# Designing a minibinder against an Lrp/AsnC family regulator

A phenylalanine near the end of the target's last strand is the landmark of this site, offering a large aromatic ring beside backbone that can pair with another strand. The target is an Lrp/AsnC family transcriptional regulator from the Rhizobium/Agrobacterium group, possibly just one domain of it.

Target sequence: MKPIFVQLRCAPGKTYEVADAIYKTELVSELYSTSGDWDLLLKIYLPEGEEIGKFVNEKIASIAGIERSLTTLTFTAF

Starting binder, 90 residues: SFSPEIRREIEELARQLAAELGISLEEARRIVERLVRKAKDKPPGTYVIALIDKDGNIIEYEEPAEDGGPIKVPIPEDAVVMLIIHFPSR

Predicted structure:
């Protein structure tokens, strides 16, 4: 099972409200407050073979106070 | 051709990409396969990075994984997906 990573930029003063809303979804494995161009970093584990990733993306993206999101998907072959 | 393990990873990444961009699985698979082959054809440890906007425009970078340092590529303001693909050295 592979994680995806989502970085969020929040409207000024909205980072705590956004983080609380994300936390309450119980869909995110790890949530971090960050500095720089992004305010939050999300780590999300998606079950293999399910479209839960689309559901999670739509649920997160609907939260008021998010100005931008960037989803990072990784492939590492050994 | 790709091993069964690599093929499975390509399929999983393609499903994710299709969902994120709202494109067909077949189109997403073609993008992912091209990028994975590009990465496979480079020296081990090279990162192939694709930044994709909501209109499907793709900007690609290649970054050597020197000393395990951070990946320093420009991220366009309108990018919505970043793909990071590599075959590690040992």
């Amino acid at each position: 099972m592979k994680p995806i990573f989502v970085q969020l930029r929040c409207a000024p003063g909205k980072t705590y409200e956004v983080a609380d809303a994300i936390y309450k979804t119980e869909l995110v494995s790890e949530l971090y407050s960050t500095s720089g161009d992004w305010d939050l970093l999300l780590k999300i584990y998606l079950p293999e073979g399910e479209e839960i990733g689309k559901f999670v993306n739509e649920k997160i993206a609907s939260i008021a106070g998010i100005e931008r999101s960037l989803t990072t998907l990784t492939f590492t072959a050994f | 051709s790709f091993s069964p393990e690599i093929r499975r990873e390509i399929e999983e990444l393609a499903r994710q990409l299709a969902a994120e961009l709202g494109i067909s699985l077949e189109e997403a698979r073609r993008i992912v396969e091209r990028l994975v082959r590009k990465a496979k054809d480079k020296p081990p440890g090279t990162y192939v990075i694709a930044l994709i906007d909501k209109d499907g425009n793709i900007i690609e970078y290649e970054e050597p994984a020197e000393d395990g340092g951070p990946i320093k590529v420009p991220i366009p303001e309108d990018a919505v997906v970043m793909l990071i693909i590599h075959f590690p050295s040992r």

Every structure and binding effect described here comes from computer prediction, and none is measured.

The binder's third strand pairs with the target's backbone from Thr71 to Ala77, while its first helix lies over the target's Leu73 and Phe75. Each variant carries replacements in the binder and is compared with the reference, the best design so far.

## Alanine 19 to serine, proline 88 to serine

Problem: What happens when serines enter the first helix and the loop after the third strand?

Solution: Computed binding goes up, and this variant becomes the reference. Ala19 rests against the target's Lys54, whereas Ser19 only grazes Lys54 and Asn57. Pro88 lies against the target's Thr76, while Ser88 forms a backbone hydrogen bond with Ala77 and contacts Phe78. Serine has the backbone NH that proline lacks, which may extend the strand pairing, although the two replacements cannot be credited separately.

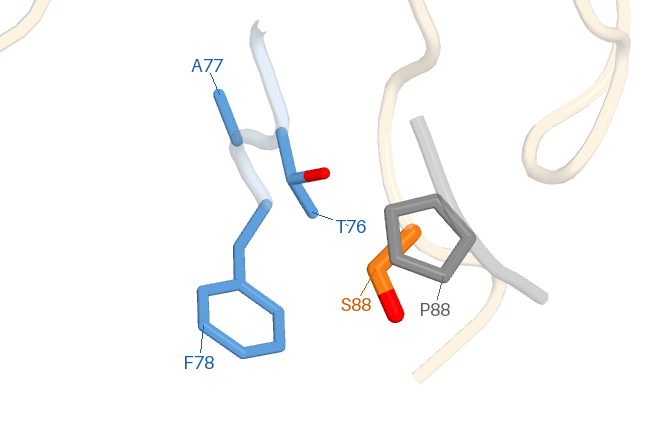
Proline 88 to serine near Thr76, Ala77 and Phe78, with the old side chain gray, the new one orange and target residues blue. Only one of the repeated predictions is pictured each time, with dashes for its possible hydrogen bonds; the text goes by what most predictions agree on, which may be fewer bonds.

## Leucine 17 to isoleucine, valine 36 to tryptophan

Problem: How does a branching change in the first helix combine with a large ring in the second?

Solution: The variant comes out behind in the prediction. Ile17 exchanges leucine's faint contact with the target's Leu73 for packing on Phe75. Trp36 gives up valine's contact with Phe75 and only brushes Ala77. The binder's Leu13 and Gln16 both lose Leu73, and Gln16 also loses Leu46, suggesting that the first helix sits less snugly.

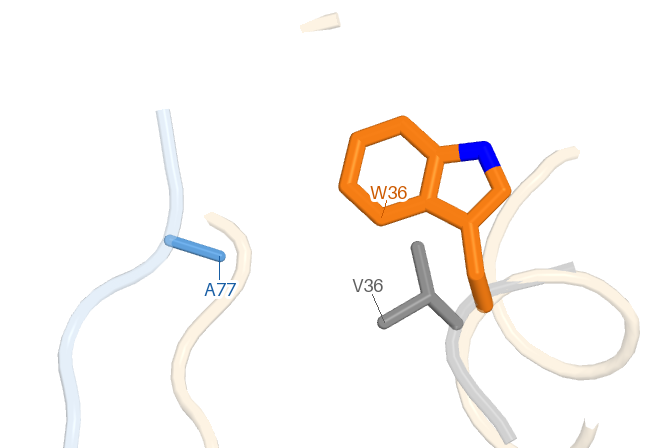
Valine 36 to tryptophan near the target's Ala77, with the old binder laid onto the new pose.

## Glutamate 9 to glutamine, leucine 13 to methionine, arginine 15 to lysine

Problem: What do three conservative replacements along the first helix do?

Solution: Computed binding goes up, and all three are carried forward. Gln9 turns a salt bridge with the target's Lys2 into a hydrogen bond, stays against Phe75 and adds a hydrogen bond to the backbone of Thr76. Met13 keeps leucine's contacts with Leu73 and Phe75 and also reaches Thr74. Lys15 lets go of the target's Glu50. An amide that can donate hydrogen bonds and a flexible nonpolar chain plausibly suit this surface, but neither is tested alone.

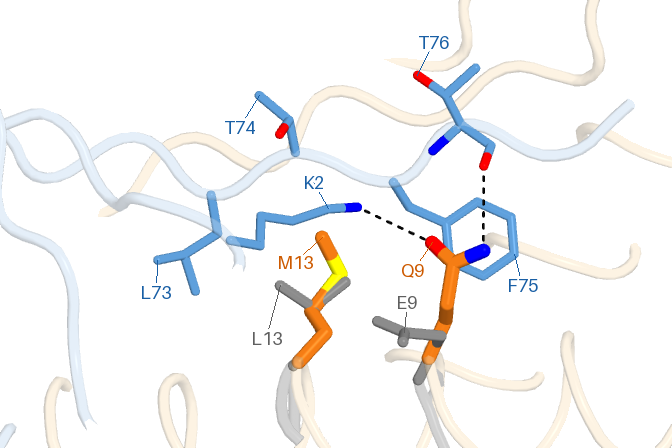
Leucine 13 to methionine and glutamate 9 to glutamine beside the target's Lys2 and Leu73 through Thr76.

## Serine 19 to asparagine, glutamate 77 to arginine

Problem: What follows from an amide in the first helix and a charge reversal in the loop before the third strand?

Solution: Computed binding stays about level, so the reference stands. Asn19, like serine, merely skims the target's Gly53, Lys54 and Asn57. Arg77 puts a positive charge near the target's Arg68, and the binder's positions 76 and 77 lose their backbone hydrogen bonds to it. Perhaps the mobile side chains at this edge can accommodate the repulsion.

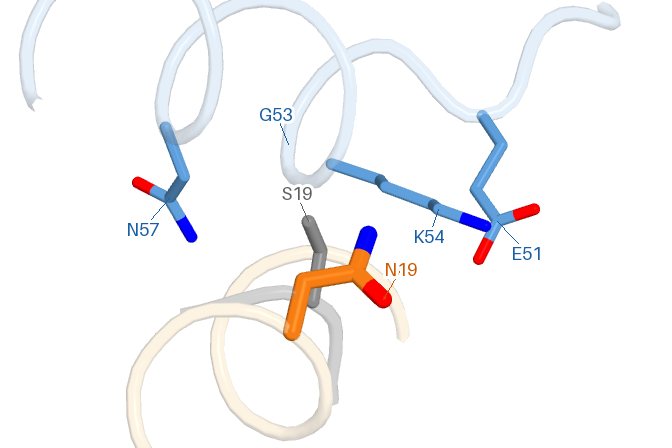
Serine 19 to asparagine beside the target's Glu51, Gly53, Lys54 and Asn57.

## Isoleucine 10 to alanine

Problem: What is the effect of shortening this nonpolar side chain in the first helix?

Solution: The prediction is essentially unchanged, and Ile10 stays. Both side chains make only glancing contact with the target's Phe75, so the extra carbons probably add little to the interface.

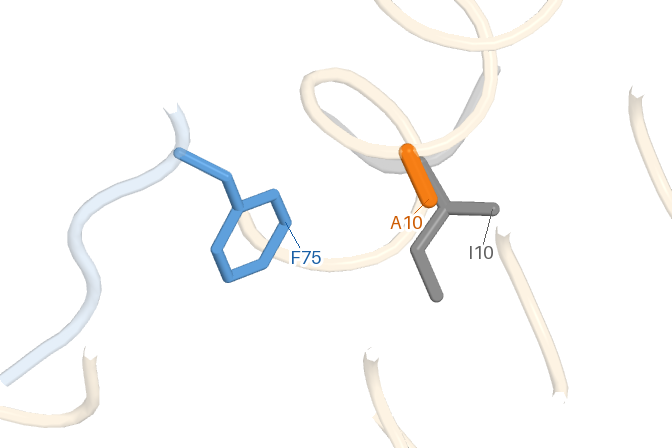
Isoleucine 10 to alanine near the target's Phe75.

## Leucine 83 to tyrosine

Problem: How does an aromatic ring fare midway along the third strand?

Solution: Computed binding goes down sharply. Leu83 nestles against the target's Leu73, but the tyrosine variant has no reliable predicted placement. A larger, rigid ring with a polar tip may not fit this nonpolar space.

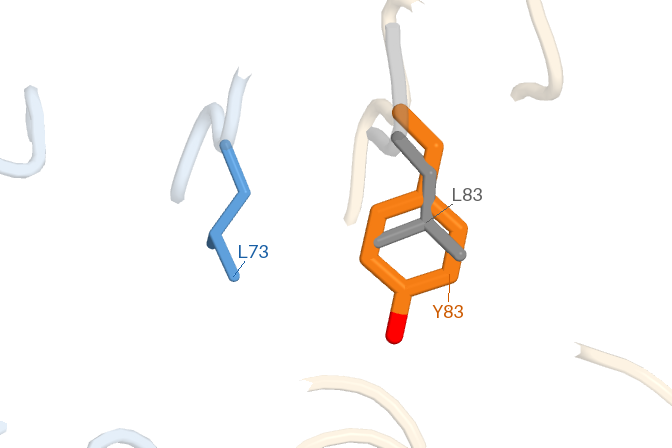
Leucine 83 to tyrosine beside the target's Leu73.

## Methionine 82 to histidine

Problem: What does a polar ring do at this third-strand position?

Solution: This variant falls far behind in the prediction. His82 retains methionine's packing on the target's Leu70 and Thr72 and its backbone bonds with Thr71 and Leu73, and even adds a hydrogen bond to Thr72. These contacts do not explain the drop. One possibility is that burying polar atoms beside Leu70 costs more than the new bond repays.

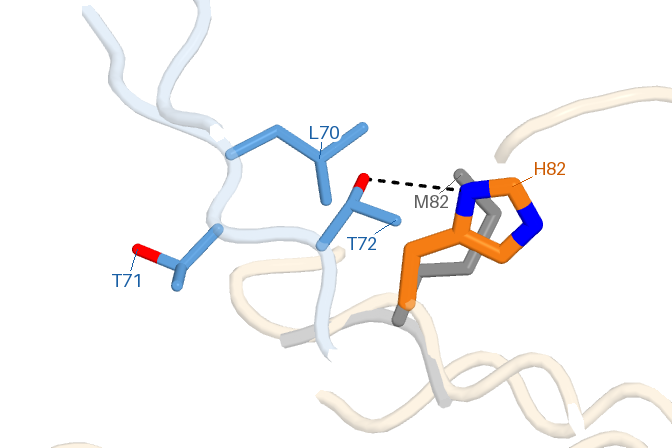
Methionine 82 to histidine beside the target's Leu70, Thr71 and Thr72.

## Serine 19 to asparagine

Problem: What does this first-helix replacement do by itself?

Solution: Computed binding holds roughly steady, and Ser19 remains. Where serine makes only light contact, Asn19 leans on the target's Lys54 and hydrogen-bonds to the backbone of Glu50. Such exposed bonds compete with water, which may be why they bring no gain. The result also suggests that the earlier arginine at binder position 77 has little net effect.

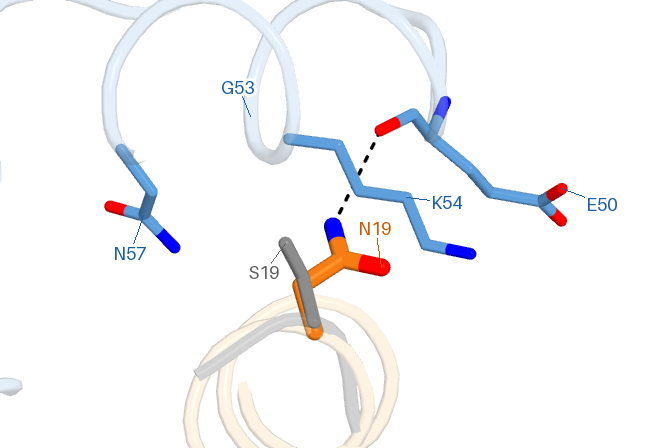
Serine 19 to asparagine near the target's Glu50, Gly53, Lys54 and Asn57.

## Histidine 86 to phenylalanine

Problem: How does a nonpolar ring compare with a polar one late in the third strand?

Solution: Phenylalanine comes out behind in the prediction. The backbone bonds with the target's Phe75 and Ala77 survive, but histidine's contact with Thr76 is lost. The binder's Ile10 now reaches Phe75, without making up the difference. A smaller, polar ring may be the better neighbour for threonine.

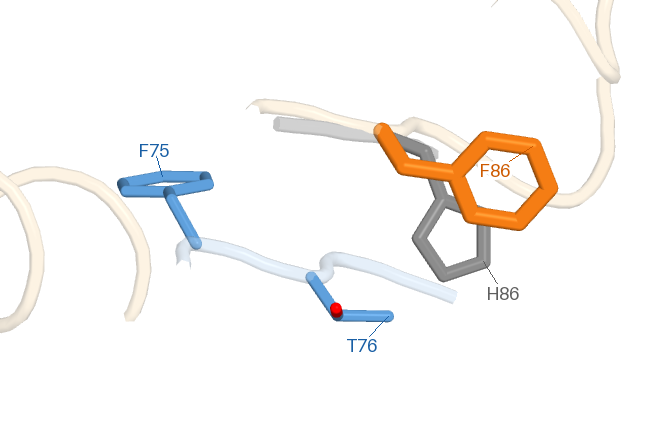
Histidine 86 to phenylalanine beside the target's Phe75 and Thr76.

## Valine 81 to proline

Problem: What happens with proline early in the third strand?

Solution: Computed binding goes down steeply. Val81 touches the target's Leu73, whereas the proline variant cannot be placed with confidence. Proline restricts the backbone and lacks an NH, so it probably distorts the strand between the binder's Val80 and Met82, both of which pair with the target.

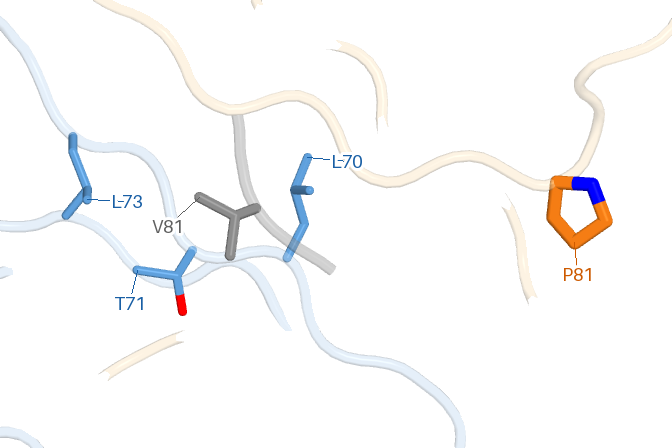
Valine 81 to proline near the target's Leu70, Thr71 and Leu73, with the variant laid onto the earlier design's pose.

## Isoleucine 6 to valine, glutamate 12 to arginine, valine 81 to leucine

Problem: How do two first-helix replacements combine with one in the third strand?

Solution: Together they bring computed binding down. Val6 keeps the target's Phe75 but loses Ala77. Unlike Glu12, which has no lasting contact, Arg12 reaches the target's Leu73 and hydrogen-bonds to the backbone of Thr74. Leu81 shifts from Leu73 to Thr71. Meanwhile the binder's Glu20 loses Thr71, and Gln9 loses its bond to Thr76. The new contacts may come at the expense of better ones, though no single replacement can be blamed.

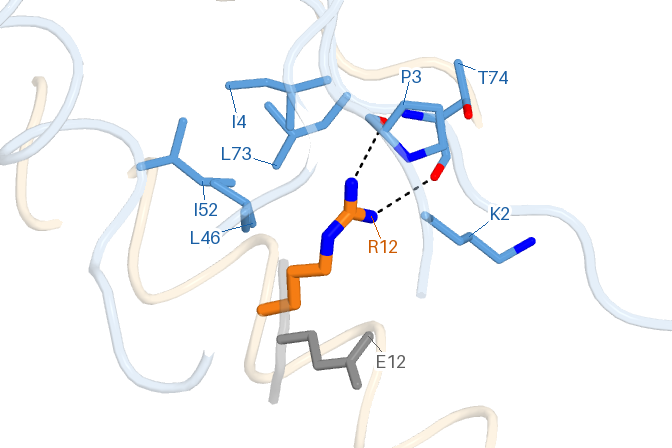
Glutamate 12 to arginine among the target's Lys2, Ile4, Leu46, Ile52, Leu73 and Thr74.

## Glutamate 12 to tyrosine, methionine 82 to aspartate

Problem: What comes of a ring in the first helix and an acid in the third strand?

Solution: The variant lands far behind in the prediction, with no dependable bound structure. Glu12 has no steady target contact to lose, while Met82 covers the target's Leu70 and Thr72. Burying a charge there is a likely cause, consistent with the histidine result, but Tyr12 may contribute too.

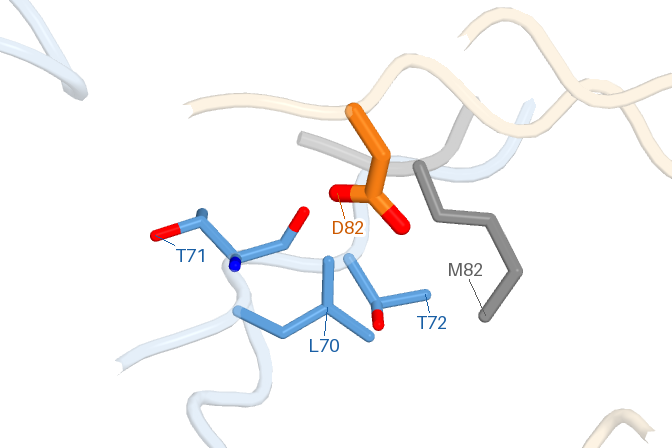
Methionine 82 to aspartate beside the target's Leu70, Thr71 and Thr72.

## Phenylalanine 87 to valine

Problem: How does a smaller nonpolar residue fare at the end of the third strand?

Solution: Computed binding goes down. Phe87 presses against the target's Phe75 and Ala77, while valine only grazes Ala77 and Phe78. The target's Phe78 moves from the binder's Ser88 to Val36 and Lys40, and Ile10 gains contact with Phe75. This rearrangement apparently cannot replace the ring's broad surface.

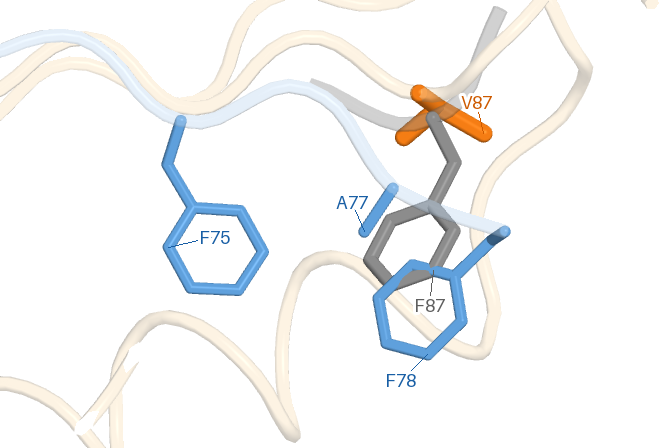
Phenylalanine 87 to valine near the target's Phe75, Ala77 and Phe78.

## Glutamate 20 to leucine

Problem: What happens when a charged residue in the first helix becomes nonpolar?

Solution: Leucine comes out ahead in the prediction, making this the new reference. Glu20 hydrogen-bonds to the target's Asn57 and Thr71. Leu20 instead settles among Ile52, Gly53, Val56, Thr71 and Leu73, with a backbone hydrogen bond to Asn57. The binder's Gln16 and Ser19 gain bonds to the backbone of Ile52 and Gly53, respectively, although Val81 loses Leu73. Filling this largely nonpolar pocket between the target's helix and strand likely outweighs the lost polar contacts.

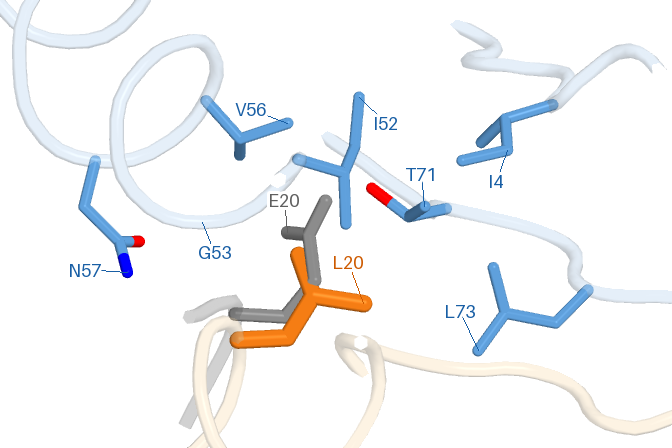
Glutamate 20 to leucine among the target's Ile4, Ile52, Gly53, Val56, Asn57, Thr71 and Leu73.

## Valine 36 to phenylalanine, proline 76 to glutamine, valine 81 to leucine

Problem: How does the design respond to replacements in the second helix, a loop and the third strand?

Solution: Computed binding goes down by a wide margin. Phe36 still meets the target's Phe75, and Leu81 packs more closely than valine, against Thr71 and Leu73. Gln76 loses proline's backbone bond to Arg68, though the binder's Asp78 gains a salt bridge there. The binder's Gln9 loses its bonds to Lys2 and Thr76, and Met13 loses Leu73. Added bulk may displace the first helix, but the individual effects remain unresolved.

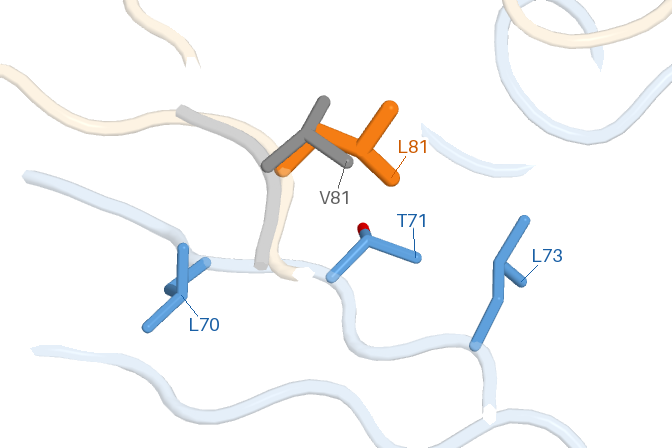
Valine 81 to leucine beside the target's Leu70, Thr71 and Leu73.

## Glutamate 77 to alanine, alanine 79 to glycine, isoleucine 84 to threonine

Problem: What do smaller side chains do in the third strand and the loop before it?

Solution: The prediction puts this variant far behind and yields no trustworthy placement. In the reference, Glu77 forms salt bridges with the target's Arg9 and Arg68, Ala79 lightly touches Arg68 through Leu70, and Ile84 rests on Thr72 while pairing with Leu73 and Phe75. Since arginine is tolerated at binder position 77 earlier, the floppier glycine or more polar threonine may matter more, but that is untested.

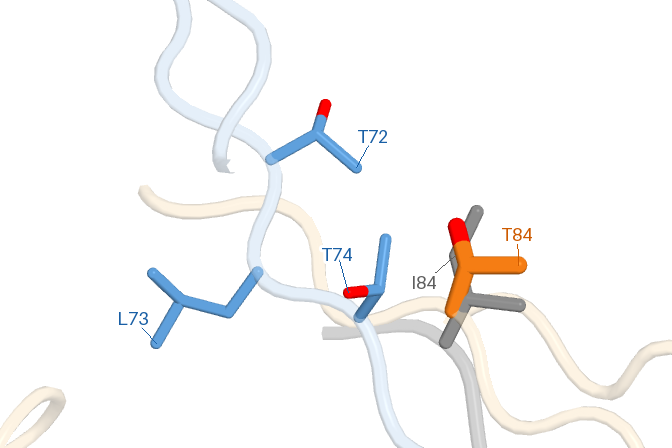
Isoleucine 84 to threonine beside the target's Thr72, Leu73 and Thr74.

## What this target wants from a binder

The best design is the variant with glutamate 20 to leucine, which also inherits Gln9, Met13, Lys15, Ser19 and Ser88. It comes out far ahead of the start in the prediction, with a confidently modelled interface.

Final sequence: SFSPEIRRQIEEMAKQLASLLGISLEEARRIVERLVRKAKDKPPGTYVIALIDKDGNIIEYEEPAEDGGPIKVPIPEDAVVMLIIHFSSR

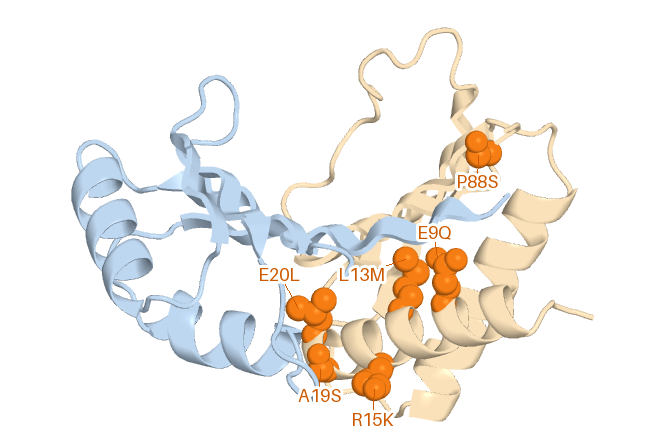
The final complex, with the target pale blue, the binder pale orange and side chains that differ from the start as orange spheres.

The predictions favor a binder strand that pairs with the target from Thr71 to Ala77. Along that strand, they prefer flexible, nonpolar Met82 over the target's Leu70 and Thr72, compact Leu83 against Leu73, polar His86 beside Thr76 and aromatic Phe87 against Phe75. Ile84 on the target's Thr72 and a backbone NH at binder position 88 also belong to the preferred design, though neither is tested alone.

In the first helix, they favor nonpolar Leu20 in the pocket lined by the target's Ile52, Val56 and Leu73. Gln9 and Met13 are supported as part of a group, while binder positions 10 and 19 tolerate the replacements tried.

The predictions argue against proline at binder position 81, polar or charged residues at 82, tyrosine at 83, phenylalanine at 86 and a small side chain at 87. Larger residues at 36 and 81 call for caution, as they appear only in combinations that lower computed binding. Overall, the predictions favor intact strand pairing and well-fitted nonpolar packing over extra side-chain hydrogen bonds.